Designing a nanobody against SPRY domain-containing protein 7

The target is SPRY domain-containing protein 7 from Bdelloidea: MLSYIKDACCLRILRGASYANNIVIHRPEVSLDTSRMGQDVVVVKNGRRLCGTGGAISNAPIVQNKAYFEVKLQTQGVWGVGLGTRRVNLSKVPLGYDSDSWILQHSGEIKHDSKLLGQIKTPIEEGDVIGFAYDHELFRIFINGQEQEPAVRISTRTTVFPVFYVDEGAILDIQFGTFYYPPPEGGFDRILLEKSLL

The starting nanobody, numbered sequentially like the target, is: QVQLVESGGGLVQAGGSLRLSCAASGFTLSDHNTWWYRQAPGKEREWVAAIIGPGNQTWYADSVKGRFTISRDNAKNTVYLQMNSLKPEDTAVYYCNVIIDDEDEPLTEYWGQGTQVTVSA

Here is the predicted structure of the unmutated complex.
């Protein structure tokens, strides 16, 4: 029954937000970089929904002191979210198996350079909102506004970006500017474009 | 179609109280996230409280914890901000923000017009 299609990423693209009547369209300052994606990935919803197979990266690095972003797990599957260098291979899924990415995977495992950095014990379910806070030392993870253990130490001299991947029918909705939950206390804010900091 | 109307602002002495209201029409508030923001002159808009549906979980900025309470009256389709122990630094225009999440337009924001709160020393 087509009326029950829950995974309608590509089928709904033609109904676009630009035709909304009484809806205020909020343009985010940061989005997914549509010029740099995995070969089989699809980005829709004005750069906010990731589906298909492969990786994606934000169009801005984290250069501010304290940054926050979110994803909503729209559809279960194989997925990951984290930080990556400019050199991250967005065509290679899963991420977290080289020195260019630090990834929370759908299993709750946090991986870097093929090593397990930590394990989130709370199951991540369809409809959950996963928040990420990074201050250039600790990478903190939130599920539906509740901070999870462990926080993972990521201290690198290399510039990092939010990175994402999907496979096996997973769909991620990515929030850079309008959030489901408040950023954590202590001065965390949305990721800002570098020229907005000047 | 969607409308948010704030009310309840005004002038109050430090230590006083006000209750702000955000009345919604064109949708049901209880299923959506409602935020109160404020903007003082010359400053960026900042969030102060949120009530996240459908679980009615509440969050507060550090600057207002213990003094402000956000609540929702579903029968009146209205969100409230009870502001107690007001300080001059609470002086701002207060805005209601609702986030509507649907299949075609995730995280669509609606804003009210704002209501002025002025706290005199």
């Amino acid at each position: 029954m087509l009326s029950y299609i829950k995974d309608a990423c590509c089928l709904r693209i033609l109904r676009g937000a630009s035709y909304a009547n009484n809806i205020v369209i909020h343009r985010p300052e940061v989005s997914l970089d549509t010029s740099r994606m995995g070969q089989d990935v699809v980005v829709v919803k004005n750069g906010r929904r990731l589906c298909g197979t492969g990786g994606a990266i934000s169009n801005a690095p984290i250069v501010q002191n304290k940054a926050y972003f979110e994803v909503k797990l729209q559809t279960q599957g194989v997925w990951g979210v984290g930080l990556g260098t400019r050199r991250v291979n967005l065509s290679k899924v899963p991420l977290g198996y080289d020195s260019d990415s630090w990834i929370l995977q759908h299993s709750g495992e946090i991986k870097h350079d093929s090593k397990l950095l930590g394990q989130i014990k709370t199951p991540i379910e369809e409809g959950d909102v996963i928040g990420f806070a990074y201050d250039h030392e600790l990478f903190r993870i939130f599920i539906n506004g509740q901070e999870q253990e462990p926080a993972v130490r990521i201290s690198t001299r290399t510039t990092v970006f939010p990175v994402f991947y999907v496979d096996e029918g997973a769909i991620l909705d990515i929030q850079f500017g309008t959030f489901y939950y408040p950023p954590p206390e202590g001065g965390f804010d949305r990721i800002l474009l570098e020229k907005s900091l000047l | 179609q969607v409308q948010l109307v704030e009310s309840g602002g005004g002038l109050v002495q430090a230590g006083g109280s006000l209750r702000l209201s955000c009345a919604a029409s064109g949708f049901t508030l209880s299923d959506h996230n409602t935020w109160w923001y404020r903007q003082a002159p010359g400053k960026e808009r900042e969030w102060v409280a949120a009530i996240i549906g459908p679980g009615n979980q509440t969050w507060y900025a550090d600057s207002v914890k213990g003094r402000f309470t956000i609540s929702r009256d579903n029968a009146k389709n209205t969100v409230y901000l009870q502001m107690n122990s007001l300080k001059p630094e609470d002086t701002a225009v207060y805005y209601c923000n609702v986030i509507i999440d649907d299949e075609d337009e995730p995280l669509t924001e609606y804003w009210g017009q704002g209501t002025q709160v002025t706290v005199s020393a």

All structures and binding effects here are computed, not measured, and may be mistaken.

What does I52F do in the binder's CDR2? It ranks far lower than the starting design, our first reference. I52 rests against target Y181, whereas with phenylalanine no reliable binding position emerges. The larger ring may not fit there.

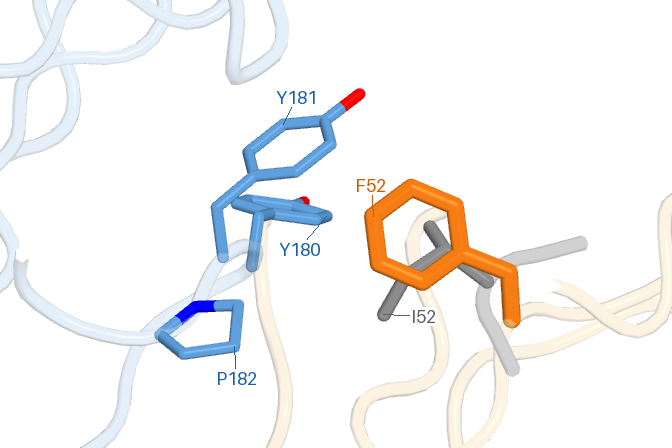
I52F is shown near target Y180, Y181 and P182, with the old side chain gray, the new one orange and target residues blue. Only one of the repeated predictions is pictured each time, with dashes for its possible hydrogen bonds; the discussion ignores those that don't recur across predictions.

How does W35I fare in CDR1? Predicted binding is much weaker. The tryptophan lies against target Y181 and P182, and without it the nanobody cannot be placed with confidence. Isoleucine probably offers too little surface to cover these rings.

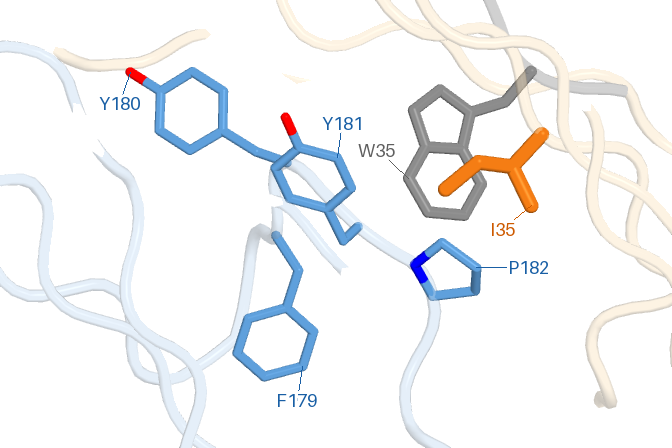
W35I appears with target F179, Y180, Y181 and P182.

What follows from E109D in CDR3? The design comes out behind in the prediction. Aspartate still touches target T178, but glutamate's hydrogen bond to it disappears and the binder shifts. The charge is unchanged, so shorter reach is a plausible cause.

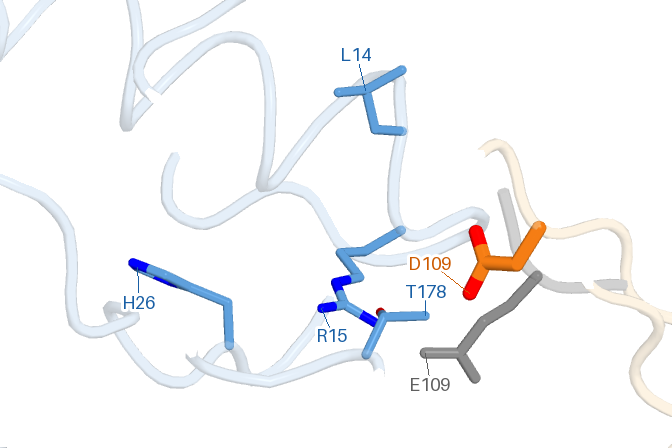
E109D is shown with target L14, R15, H26 and T178.

What happens with W59V in CDR2? It is predicted to diminish binding sharply. W59 also presses against target Y181 and P182, and valine leaves no convincing complex. This patch seems to need broad side chains around it.

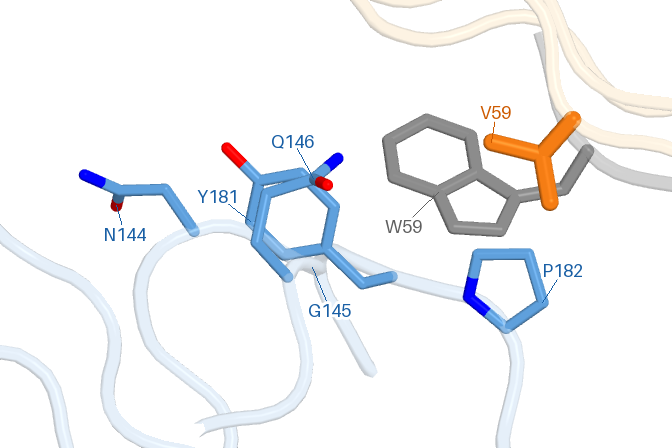
W59V appears with target G145, Y181 and P182.

Does E105D in CDR3 change the ranking? It ranks about level, so the starting design remains the reference. Both acids only graze target K45, which may be why their length matters little.

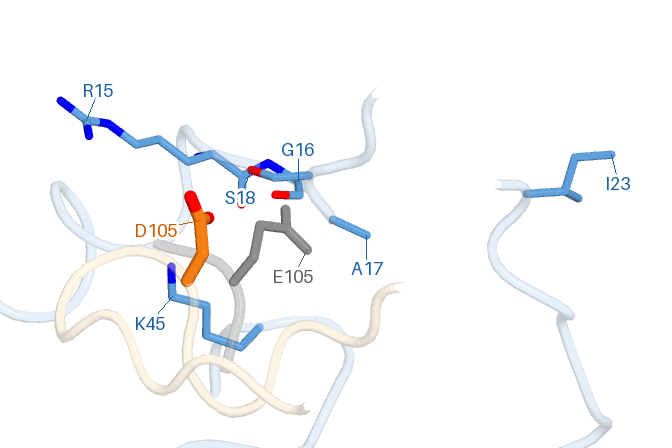
E105D is shown with target R15, I23 and K45.

Where does I99L, also in CDR3, leave the design? It ranks higher and becomes the reference. Both side chains sit against target T178, but the binder shifts. Leucine's different branching may allow a better seating, though the contact itself does not explain the gain.

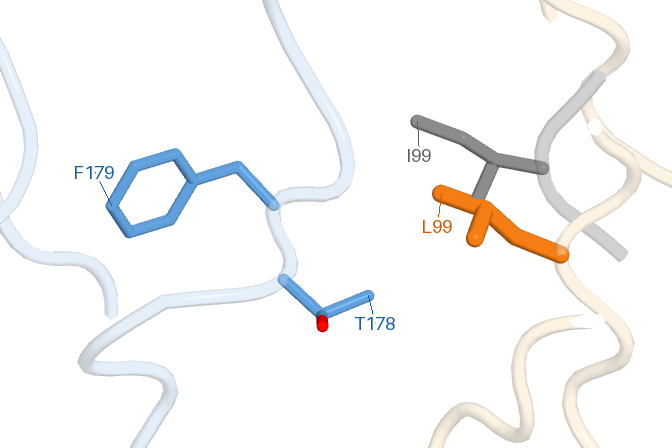
I99L appears beside target T178 and F179.

What is the effect of adding S30G in CDR1? Predicted binding is stronger, and the substitution is kept. Neither residue makes lasting contact with the target, but elsewhere binder E105 gains a salt bridge to target R48. Glycine's backbone freedom may help indirectly by letting the loops settle differently.

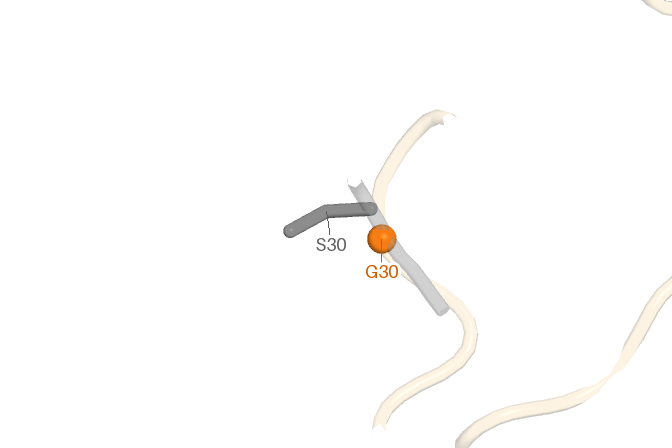
S30G is shown, with no target residue near enough to draw.

How does D101N in CDR3 compare with this reference? It is inferior by the score. D101 forms a salt bridge with target K72 and a hydrogen bond with Y180, while neutral asparagine merely leans on Y180. The binder shifts, also losing its E103, E105 and L107 contacts with target R49, R48 and F179, respectively. The charge probably helps position the loop.

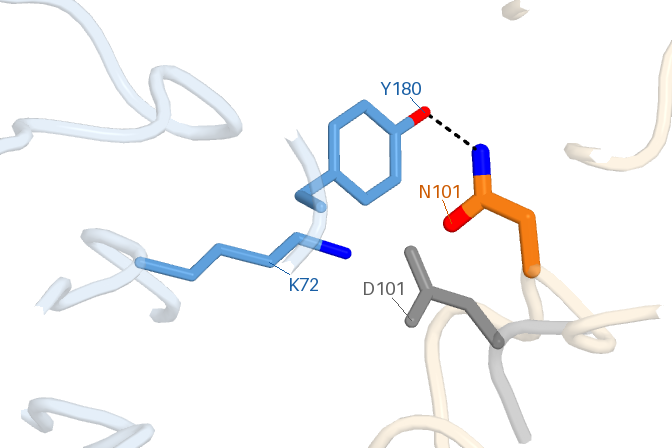
D101N appears with target K72 and Y180.

What do P106G and E109A do together in CDR3? The pair comes out ahead in the prediction, and both enter the reference. P106 lies against target K45 and D173, whereas glycine only brushes K45. Alanine gives up E109's hydrogen bond and most of its contact with target T178.

Meanwhile, binder D101 leaves target K72 and Y180 for a salt bridge with K45, despite approaching the negative D173, and binder E105 gains a hydrogen bond to target N46. Replacing rigid proline may permit this arrangement, but this step cannot credit either substitution alone.

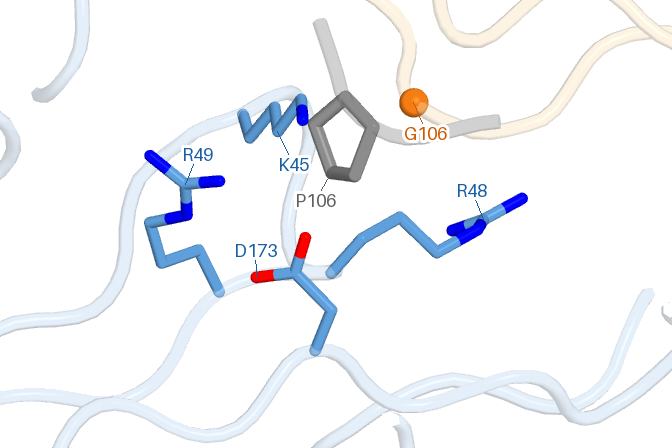
P106G is shown with target K45, R48, R49 and D173.

What about D102T in the same loop? Predicted binding is essentially unchanged, and the reference keeps D102. Either residue scarcely reaches target K45, so this charge appears to contribute little.

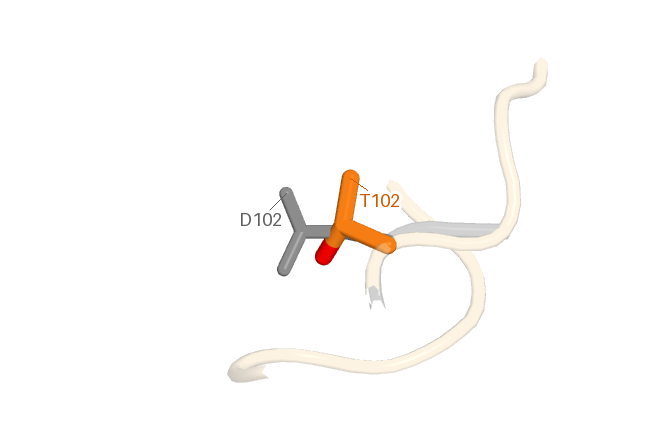
D102T appears with no target residue close enough to include.

How do I52R in CDR2 and D101S in CDR3 fare together? They rank far lower. I52's nonpolar contact with target Y181 and D101's salt bridge to target K45 give way to a complex too uncertain to interpret. Either a charge beside the tyrosine or the missing acid could be responsible.

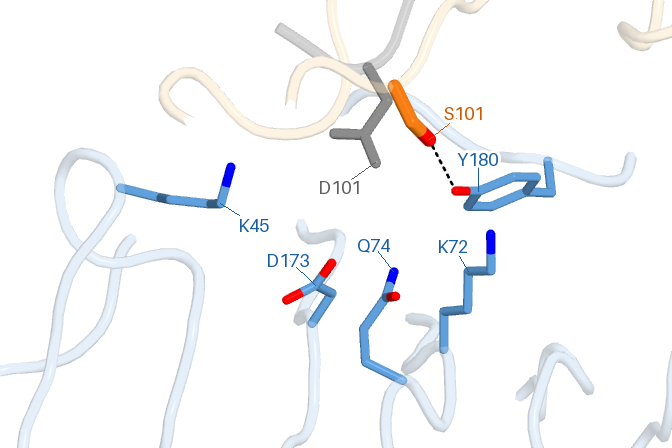
D101S is shown with target K45, K72, D173 and Y180.

What comes of pairing W35F in CDR1 with G106V in CDR3? Predicted binding is weaker. Phenylalanine preserves the contacts with target Y181 and P182, and valine meets target K45, R48 and D173 where glycine hardly touches anything. However, the binder shifts, its D101 returns from target K45 to K72 and Y180, and its E105 loses the bond to target N46. This reversal may be the cost, though the substitutions' effects cannot be separated.

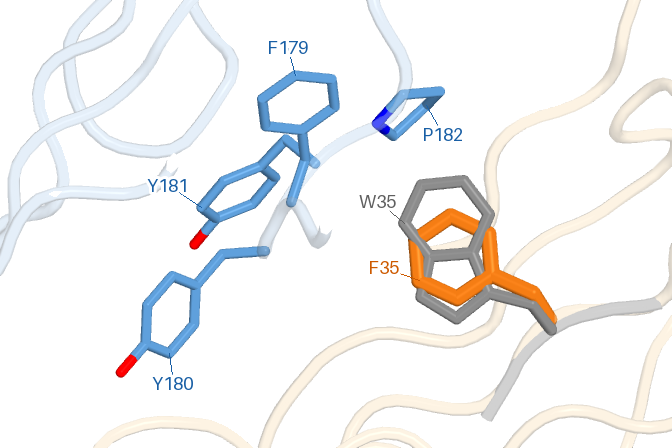
W35F appears with target Y180, Y181 and P182, with the old binder overlaid on the new pose.

Does A109S in CDR3 make a difference? It ranks lower than the reference. Serine, like alanine, only skims target T178, so the local contact offers no explanation. Binder E103 gains a backbone hydrogen bond to target K45, but D101 again trades K45 for K72 and Y180, and E105 parts from target N46. The loop seems sensitive even to an added hydroxyl.

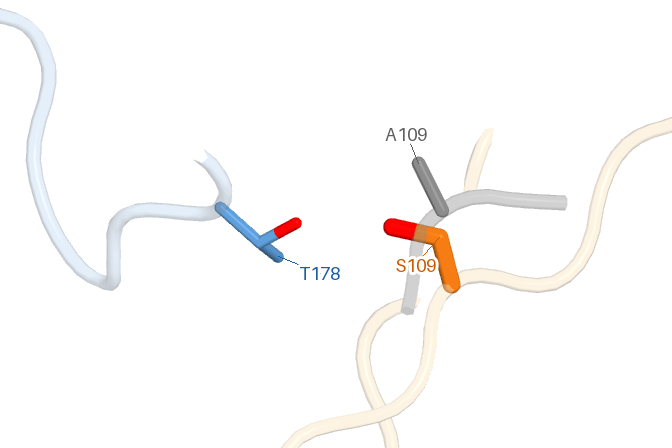
A109S is shown beside target T178.

What happens when CDR3 takes both D101P and D104F? The design is far inferior by the score. Proline loses D101's salt bridge to target K45 and finds no stable partner. Phenylalanine only grazes K45, and the backbone hydrogen bond between D104 and target N46 is gone, as is binder E105's hold on N46. Lost charge, a constrained backbone and added bulk could each contribute.

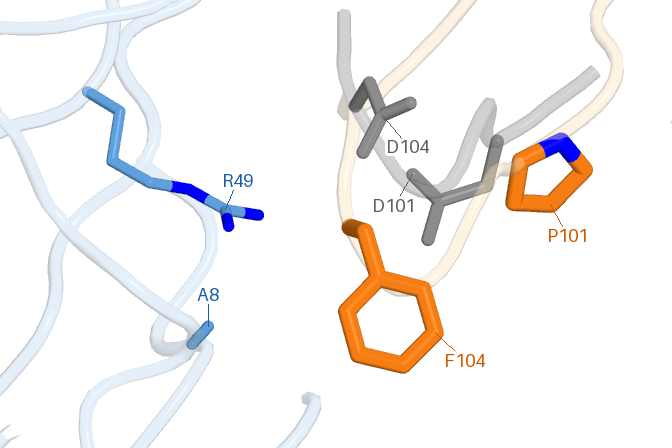
D104F and D101P appear with target A8 and R49, with the old binder overlaid on the new pose.

How does G106L perform by itself? It is predicted to diminish binding. Leucine makes more contact than glycine, resting on target K45 and R48, and binder D104 gains a backbone hydrogen bond to K45. Yet binder D101 switches back to target K72 and Y180, and E105 loses its bond to target N46. Extra local packing apparently does not repay the rearrangement.

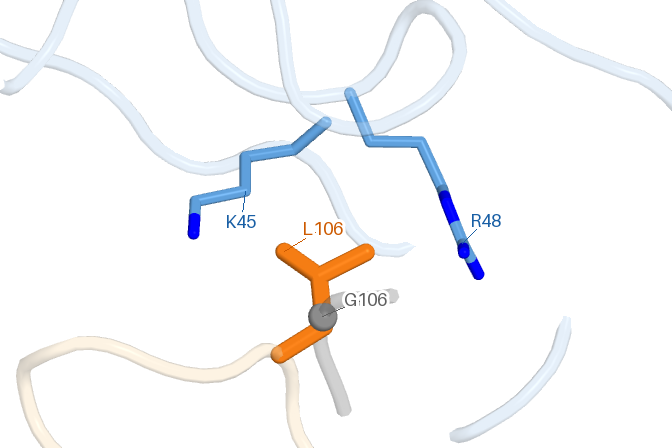
G106L is shown with target K45 and R48.

What results from L99I with L107R in CDR3? This step comes out far behind in the prediction. Position 99 still touches target T178. Arginine keeps L107's contacts with target T178 and Y180, reaches Q175, and hydrogen bonds to the backbone of T178 and F179. Binder E103 also gains a backbone bond to target K45, but D101's salt bridge to K45 and E105's bond to target N46 vanish. Those losses may outweigh the additions, and since L99I undoes an earlier gain, arginine cannot take all the blame.

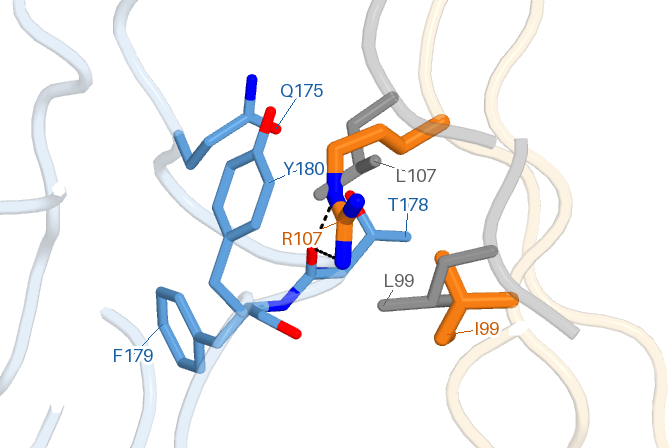
L107R and L99I appear with target Q175, T178, F179 and Y180.

What does G106D do in CDR3? Predicted binding is weaker than for the reference. Where glycine brushes target K45, aspartate forms a salt bridge with target R48. As with valine and leucine, though, binder D101 reverts to target K72 and Y180, and E105 loses its bond to target N46. Glycine's value therefore seems to lie in the loop shape it allows.

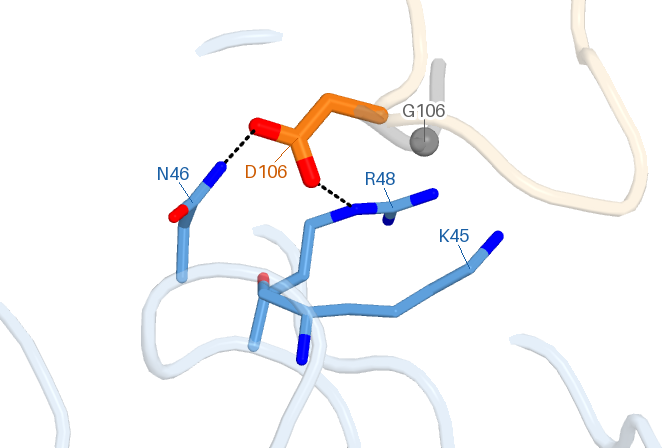
G106D is shown with target K45, N46 and R48, with the old binder overlaid on the new pose.

The best design carries S30G, I99L, P106G and E109A, ranks far higher than the start, and has a confidently predicted interface: QVQLVESGGGLVQAGGSLRLSCAASGFTLGDHNTWWYRQAPGKEREWVAAIIGPGNQTWYADSVKGRFTISRDNAKNTVYLQMNSLKPEDTAVYYCNVLIDDEDEGLTAYWGQGTQVTVSA

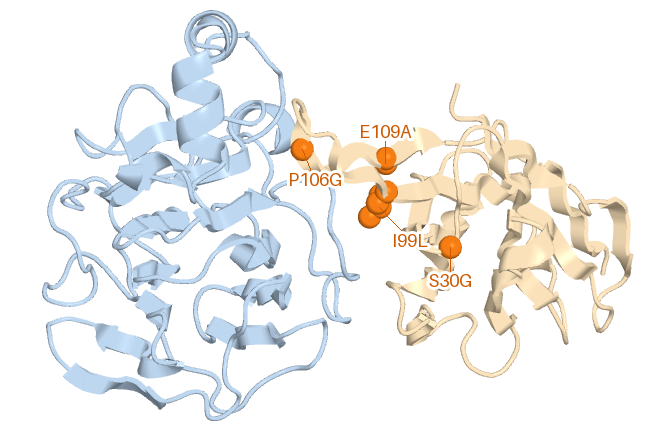
The final complex shows the target in pale blue and the binder in pale orange, with side chains that differ from the start as orange spheres.

The predictions favor a binder that surrounds target Y181 and P182 with W35, I52, W59 and framework W47, while its N33 hydrogen bonds to the backbone of target Y180. In CDR3, the favored design sets L99 against target T178 and L107 against T178 and Y180. Its acidic D101 and E103 pair with target K45 and R12, respectively, and its E105 and the backbone of D104 hold target N46. Small residues are favored at positions with little direct contact: glycine at 30 and 106, and alanine at 109.

The predictions argue against smaller aliphatic residues at binder positions 35 and 59, extra bulk at 52, and removing the charge at 101. They also disfavor new contacts that come at the expense of CDR3's hold on target K45 and N46.